# Fitting a minibinder to a cyclophilin-like domain

The surface this binder covers is a patch of strands, loops and a little helix on a cyclophilin-like domain-containing protein from Erysipelotrichaceae. Tyrosines and a tryptophan offer broad rings to lean against, with acidic side chains and exposed backbone among them. The 94-residue minibinder meets the patch with its second and third helices and an adjoining loop.

Target: MKIKISDTRGNDVTCTLNESEAAHALERMLPLKTSLSDYASNEKGFMPPKKINVFGAPLANGGTEVLAYYRPWNVVMLIYGGYSEYDELYELGMPVAGQGQIRNMKGEVLIEEIY

Starting binder: NLLSAEDAFELFKEIFKNLGEMGQKQFKEGAKEYLEEEDEEEKNKKLREAKNDILFAASQNGFGDILKKLFEKNPEPDSEAFKALERFLRRILQ

Predicted structure:
Amino acid sequence: MKIKISDTRGNDVTCTLNESEAAHALERMLPLKTSLSDYASNEKGFMPPKKINVFGAPLANGGTEVLAYYRPWNVVMLIYGGYSEYDELYELGMPVAGQGQIRNMKGEVLIEEIY
Amino acid sequence: NLLSAEDAFELFKEIFKNLGEMGQKQFKEGAKEYLEEEDEEEKNKKLREAKNDILFAASQNGFGDILKKLFEKNPEPDSEAFKALERFLRRILQ
């Protein structure tokens, strides 16, 4: 299962979603037009329209990049410059294409399922 | 070795300074909720939530282990570590 995040500037990022119920909950909210904002120098994020139930979702294990959910802020984060695991950071999926474009994405994005 | 309260305060400020606009906004909202809370039990809960948020931010910048150890050794809300955190929360609103 794949999603595409695209801005109005021609930047596209494709992510796979894992099989967690949290990832399925995000999928059920698509298509979604929202605002992608900077949370840190290596993190872009958006707030989903509904809080995501994280029961059974795997923690993000650390690495270079991830699509994750930080439960305390209700933010889906697209991390692209290195990150460490943390107890409230839940993995939803992984970027698989367009990772080099993430740093340039800003403002309005369309998030949609793709096949 | 553990950070001093003054060193922790300075590190909290550095972590906050390096956040993006929305990360800083999240911290300010939590700080306001903490400072406005009058119920002792809820106020301590919100202080612990602020601690978790600063630890999350620190883990993404390589400072997670040193701050995690600091709060593990100083778990009480009236500890010097939590006093430094409260000072930081007041600072970012002013």

All structures and binding changes here are computational predictions, not observations. Every substitution is in the binder, and each mutant is compared with the parent sequence, the leading design at that point.

## L19→W and Q60→I

Q: What is the verdict on L19→W with Q60→I: help, hindrance or neither?

A: A predicted hindrance, and the mutant cannot be placed reliably on the target. In the parent, loop residue L19 grazes target Y39 and A40, while Q60, in helix 3, rests against target E43 and Y83 and hydrogen-bonds to the S84 backbone. Isoleucine cannot make that bond and tryptophan needs more room, but either could be responsible.

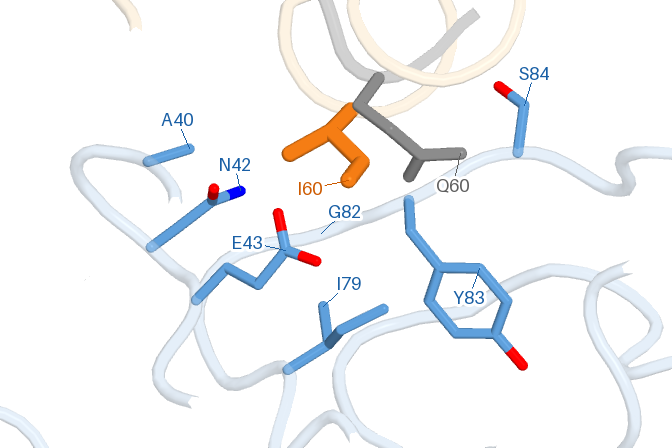
Q60→I near target E43, Y83 and S84, with the old side chain gray, the new one orange and target residues blue. Only one of the repeated predictions is pictured each time, with dashes for its possible hydrogen bonds; only those that persist from model to model count as bonds in the text.

## N52→H

Q: Does binding survive N52→H intact?

A: Yes, and it is predicted to improve. This helix 3 asparagine offers only a hydrogen bond from its backbone to target Y86. Histidine keeps it, lies against target Y70, Y86 and E88, and hydrogen-bonds to Y70 and the D87 backbone. A polar ring seems well suited to a spot that is both aromatic and polar. H52 joins the parent sequence.

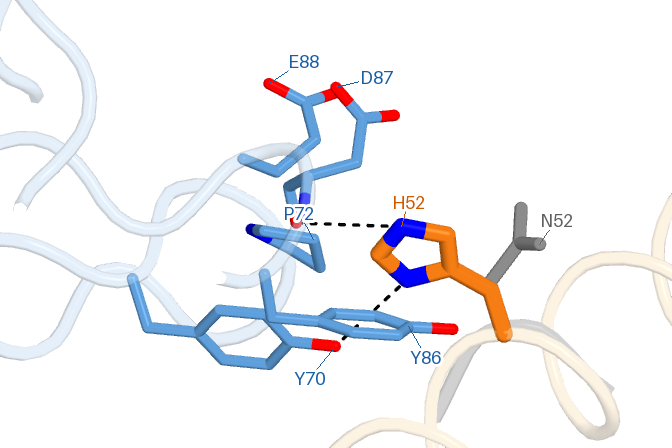
N52→H among target Y70, Y86, D87 and E88.

## Q60→H

Q: Is complex formation favoured or disfavoured by Q60→H?

A: Disfavoured, in the prediction. Histidine stays against target Y83 and gains contact and a hydrogen bond with E43, but gives up glutamine's bond to the S84 backbone. That original bond may be the more valuable, so Q60 stays.

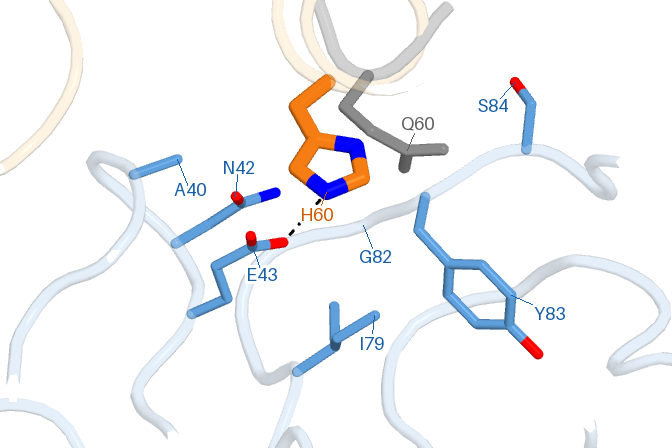
Q60→H beside target E43, Y83 and S84.

## G23→H

Q: Does G23→H help, hinder or do neither?

A: It is predicted to hinder greatly, and no trustworthy arrangement of the complex emerges. G23, in helix 2, skims target D38, Y39 and W73. Having no side chain may be what lets it sit so close, so the parent keeps glycine.

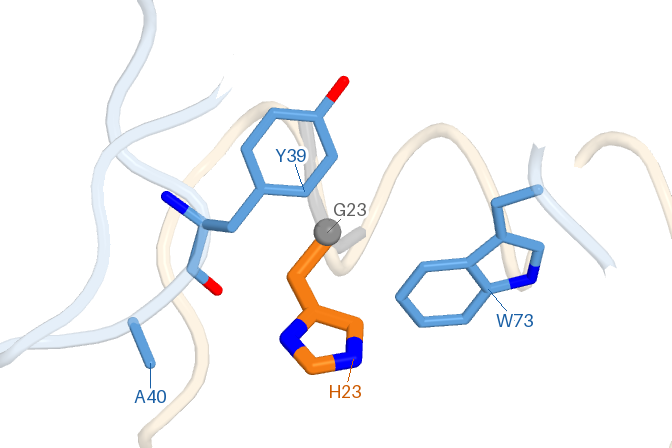
G23→H near target Y39, A40 and W73.

## F27→W

Q: Does binding come through F27→W intact?

A: No, predicted binding weakens. Either ring at this helix 2 position leans on target W73, so the larger one finds no new partner. Binder F56 also loses touch with W73, though the contacts alone give no firm explanation. F27 stays.

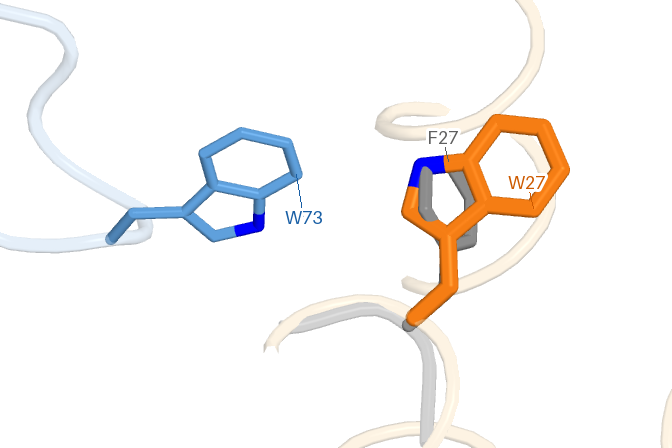
F27→W against target W73.

## L19→V

Q: Is the complex favoured or disfavoured by L19→V?

A: Strongly disfavoured, as modelled. Leucine brushes target Y39 and A40, while the shorter valine brushes only Y39. Reach may matter here, or branching close to the backbone may strain the loop, but so small a contact change hardly explains so large a drop. L19 stays.

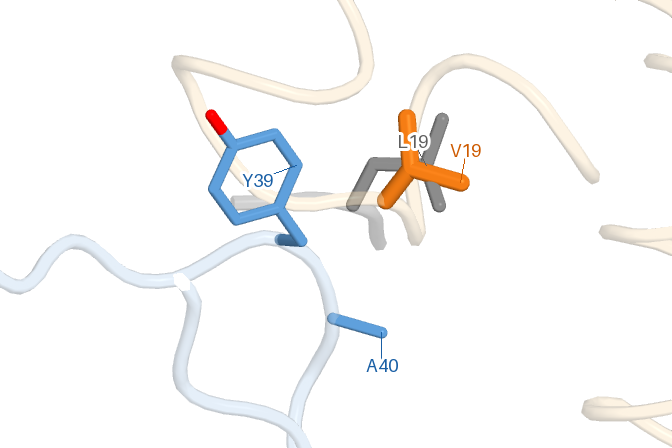
L19→V beside target Y39 and A40.

## S59→T

Q: What about S59→T: help, hindrance or neither?

A: A predicted help. Serine, in helix 3, hydrogen-bonds through its backbone to target S84. Threonine loses that bond but settles against target Y86, plausibly using its extra methyl group. Binder F56 loses contact with target W73 here too, so that loss need not be costly. T59 is carried forward.

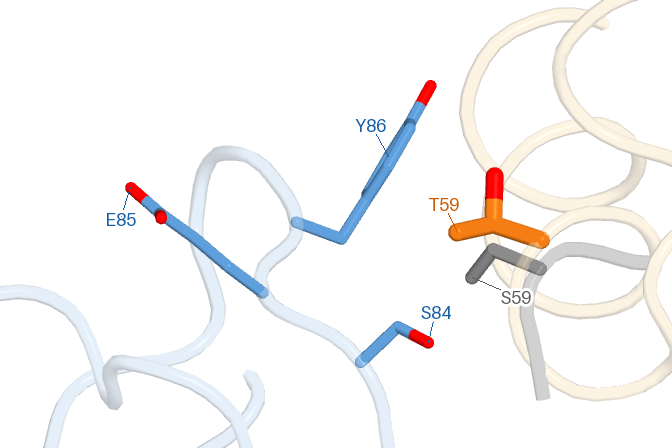
S59→T next to target S84, E85 and Y86.

## D53→S

Q: Does binding survive D53→S intact?

A: No, it is predicted to weaken sharply. From helix 3, aspartate rests on target W73 and hydrogen-bonds to both Y70 and W73. Serine keeps the W73 interactions but drops the Y70 bond, while binder Q60 gains contact with target Y83. A small hydroxyl is probably a poor replacement for a charged carboxylate between these donors. D53 stays.

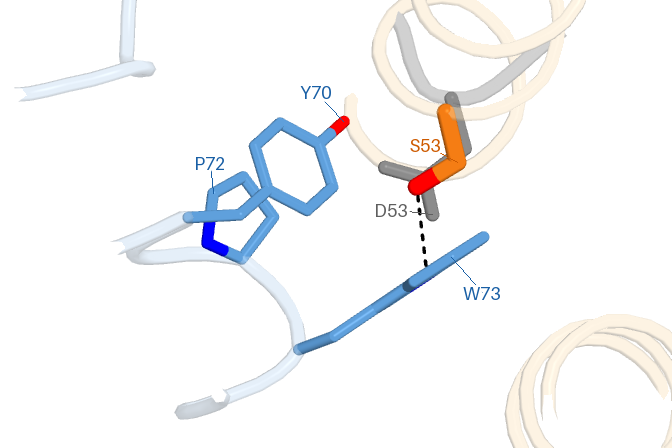
D53→S facing target Y70, P72 and W73.

## Q26→K and T59→S

Q: Is complex formation favoured or disfavoured by Q26→K with T59→S?

A: The model disfavours it. In helix 2, lysine keeps glutamine's contact with target W73, reaches Y39 and hydrogen-bonds to the W73 backbone. Serine trades the contact with target Y86 for its old bond to S84, and binder Q60 gains contact with target Y83. Undoing the threonine gain could explain the decline, so lysine's own effect is unknown. Neither is kept.

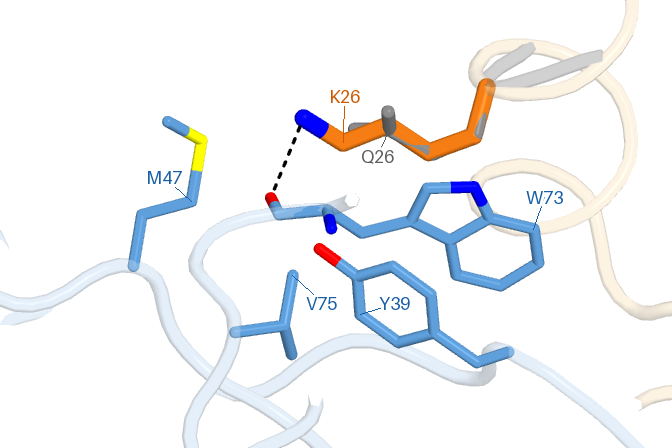
Q26→K near target Y39, M47 and W73.

## E21→Y

Q: Is E21→Y a help, a hindrance or neither?

A: Neither, really: predicted binding is about the same. Both side chains at this helix 2 position only graze target D38, so the ring has little to work with. Binder F56 regains target W73 without evident benefit. The parent is unchanged.

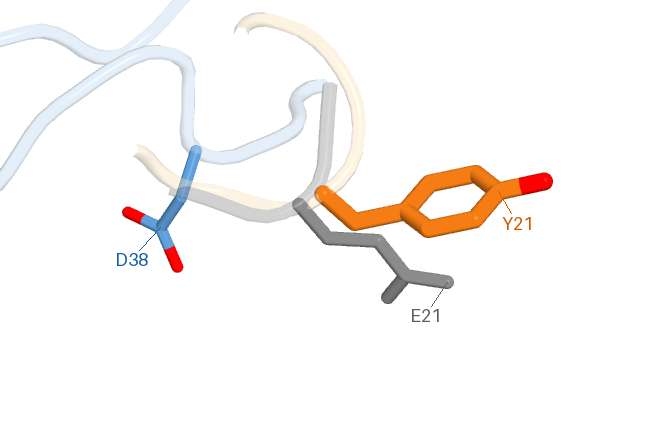
E21→Y beside target D38.

## H52→F and L55→F

Q: Does binding withstand H52→F together with L55→F?

A: No, the prediction is far weaker. F52 touches target D87 and E88 and bonds to Y70 through its backbone, but loses histidine's side-chain hydrogen bonds and its fit against Y70 and Y86. Along the same helix, F55 only grazes target Y86, where leucine sits snugly.

Binder D53 and F56 gain contacts, but M22 and Q60 lose their bonds to the target backbone at D38 and S84. The interface appears to shift, and either ring could be the cause. Both are dropped.

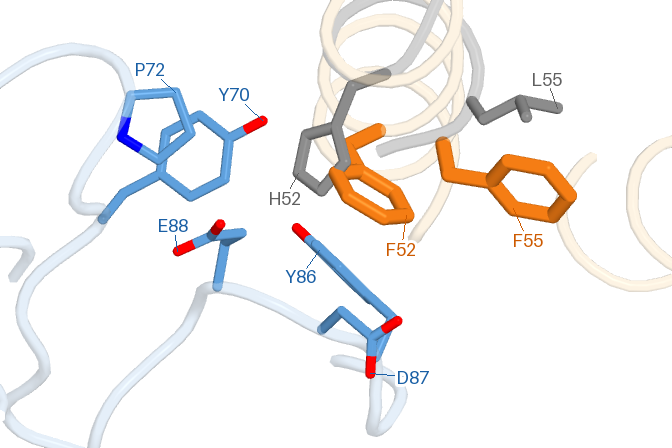
H52→F and L55→F near target Y70, Y86, D87 and E88.

## Q26→M and A57→I

Q: Is the complex favoured or disfavoured by Q26→M with A57→I?

A: Favoured, the model predicts. Where glutamine meets only target W73, flexible methionine lies across Y39, M47 and W73. In helix 3, alanine has no lasting contact, whereas isoleucine reaches target W73. Covering more nonpolar surface probably helps, though the credit cannot be divided. Both enter the parent sequence.

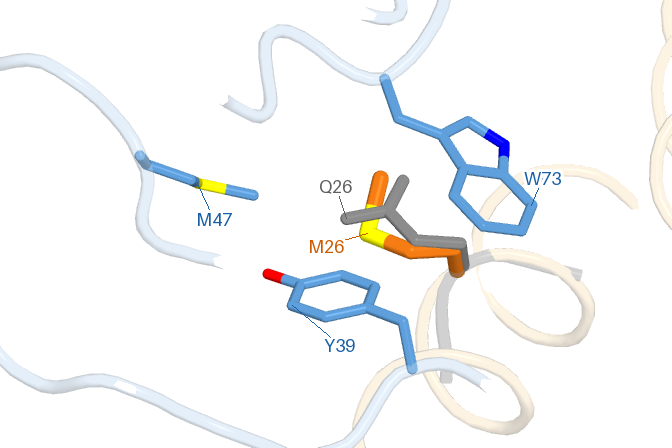
Q26→M among target Y39, M47 and W73.

## Q60→H with M26 and I57 in place

Q: In this parent, does Q60→H help, hinder or do neither?

A: It hinders predicted binding. Glutamine now touches target Y83 and S84 and bonds to the S84 backbone. Histidine keeps Y83 but again exchanges S84 for E43, which strengthens the inference that S84 is the better partner. Q60 stays.

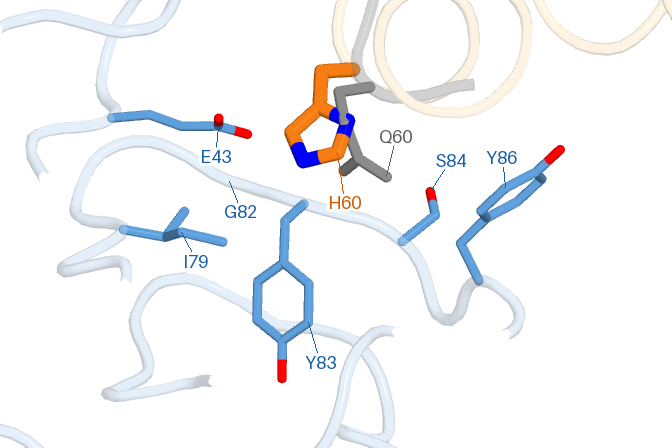
Q60→H near target E43, Y83, S84 and Y86.

## K43→R and E49→D

Q: Does binding survive K43→R and E49→D intact?

A: Yes, it is predicted to stay about level. These helix 3 residues of the binder make no persistent target contact before or after, and each substitution preserves charge. Neither is carried forward.

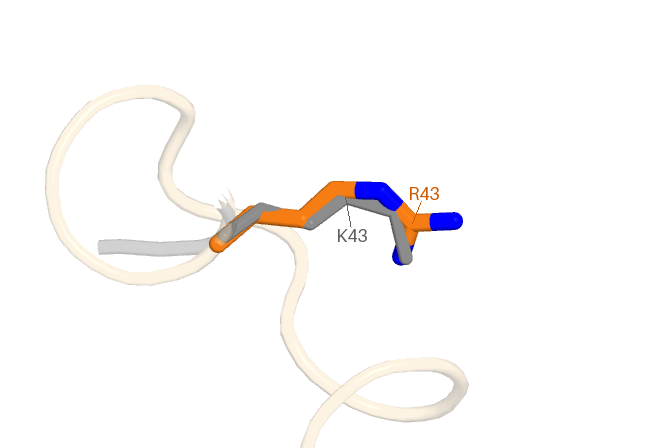
K43→R, with no target residue near enough to draw.

## G20→S and Q60→H

Q: Is complex formation favoured or disfavoured by G20→S with Q60→H?

A: Heavily disfavoured, by prediction. In the loop, serine keeps glycine's backbone bond with target Y39 and adds contacts and hydrogen bonds at D38 and Y39. However, binder M22 loses its backbone bond with target D38, and H60 again swaps S84 for E43. The drop exceeds that of Q60→H alone, suggesting that serine disturbs the backbone pairing. Neither is kept.

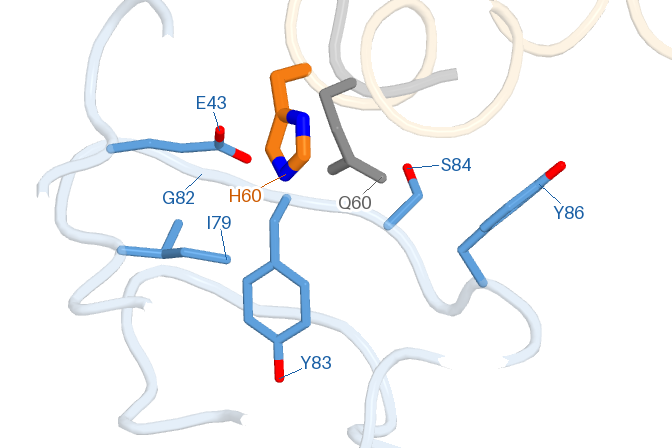
Q60→H beside target E43, Y83 and S84.

## D53→S and Q60→H

Q: And the verdict on D53→S with Q60→H: help, hindrance or neither?

A: A large predicted hindrance. H60 bonds to target E43 in place of S84, and the backbone of binder F56 gains a bond to target Y86. Serine this time retains hydrogen bonds to both target Y70 and W73, yet the mutant fares worse than Q60→H alone. Aspartate's charge or geometry may therefore matter beyond simply making those bonds. The parent stands.

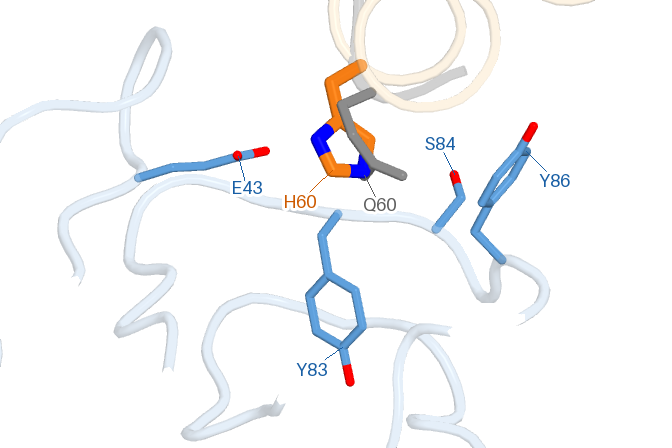
Q60→H with target E43, Y83, S84 and Y86.

## E21→Q and L55→A

Q: Does binding come through E21→Q and L55→A intact?

A: No, modelled binding weakens. Position 21 still only brushes target D38, and alanine still touches target Y86, though it has less surface to offer than leucine. Since position 21 tolerated tyrosine, L55→A is the likelier cause, but it is not tested alone. Both are dropped.

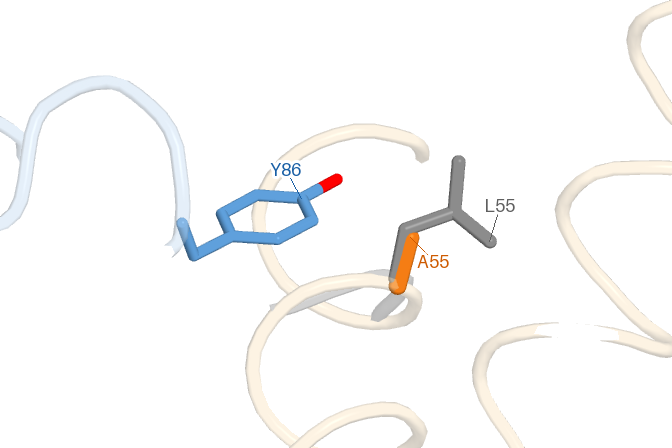
L55→A against target Y86.

## G23→H with T59, M26 and I57 in place

Q: Is the complex favoured or disfavoured by G23→H in this parent?

A: Strongly disfavoured, as computed. Where glycine only skims the surface, histidine presses on target Y39 and W73 and bonds to the Y39 backbone. Meanwhile, binder G20 and M22 lose their backbone bonds with target Y39 and D38, and M26 loses Y39. The ring seems to act as a wedge, gaining contacts at its neighbours' expense. G23 stays.

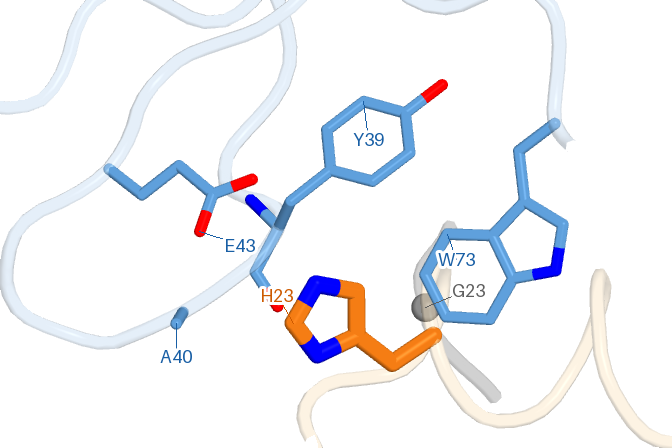
G23→H among target Y39, A40, E43 and W73.

## The resulting design

The best design carries Q26→M, N52→H, A57→I and S59→T. It is predicted to bind far better than the starting binder, and its interface is modelled with confidence.

Final binder: NLLSAEDAFELFKEIFKNLGEMGQKMFKEGAKEYLEEEDEEEKNKKLREAKHDILFIATQNGFGDILKKLFEKNPEPDSEAFKALERFLRRILQ

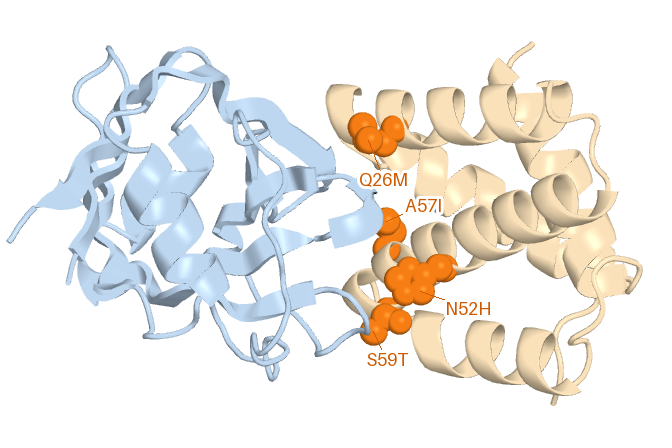
The whole final complex, with the target pale blue, the binder pale orange and side chains that differ from the start as orange spheres.

## What this target wants from a binder

The predictions favour a close backbone fit along target D38 and Y39, made by binder M22 and G20. That means keeping glycine at 20 and 23, where added side chains can gain contacts while displacing backbone bonds, and leucine rather than valine at 19.

Around target W73, they favour nonpolar cover from M26 and I57, introduced as a pair, and from phenylalanine rather than tryptophan at 27. Binder F56, never varied, lies against target Y70, M77, Y86 and L89, while L55 and T59 add aliphatic contact with Y86.

Among polar side chains, the predictions favour histidine at 52 for target Y70 and D87, aspartate at 53 for Y70 and W73, and glutamine at 60 for the S84 backbone. They argue against serine at 53 and histidine at 60. The substitutions tried at binder positions 21, 43 and 49 offer no evident gain.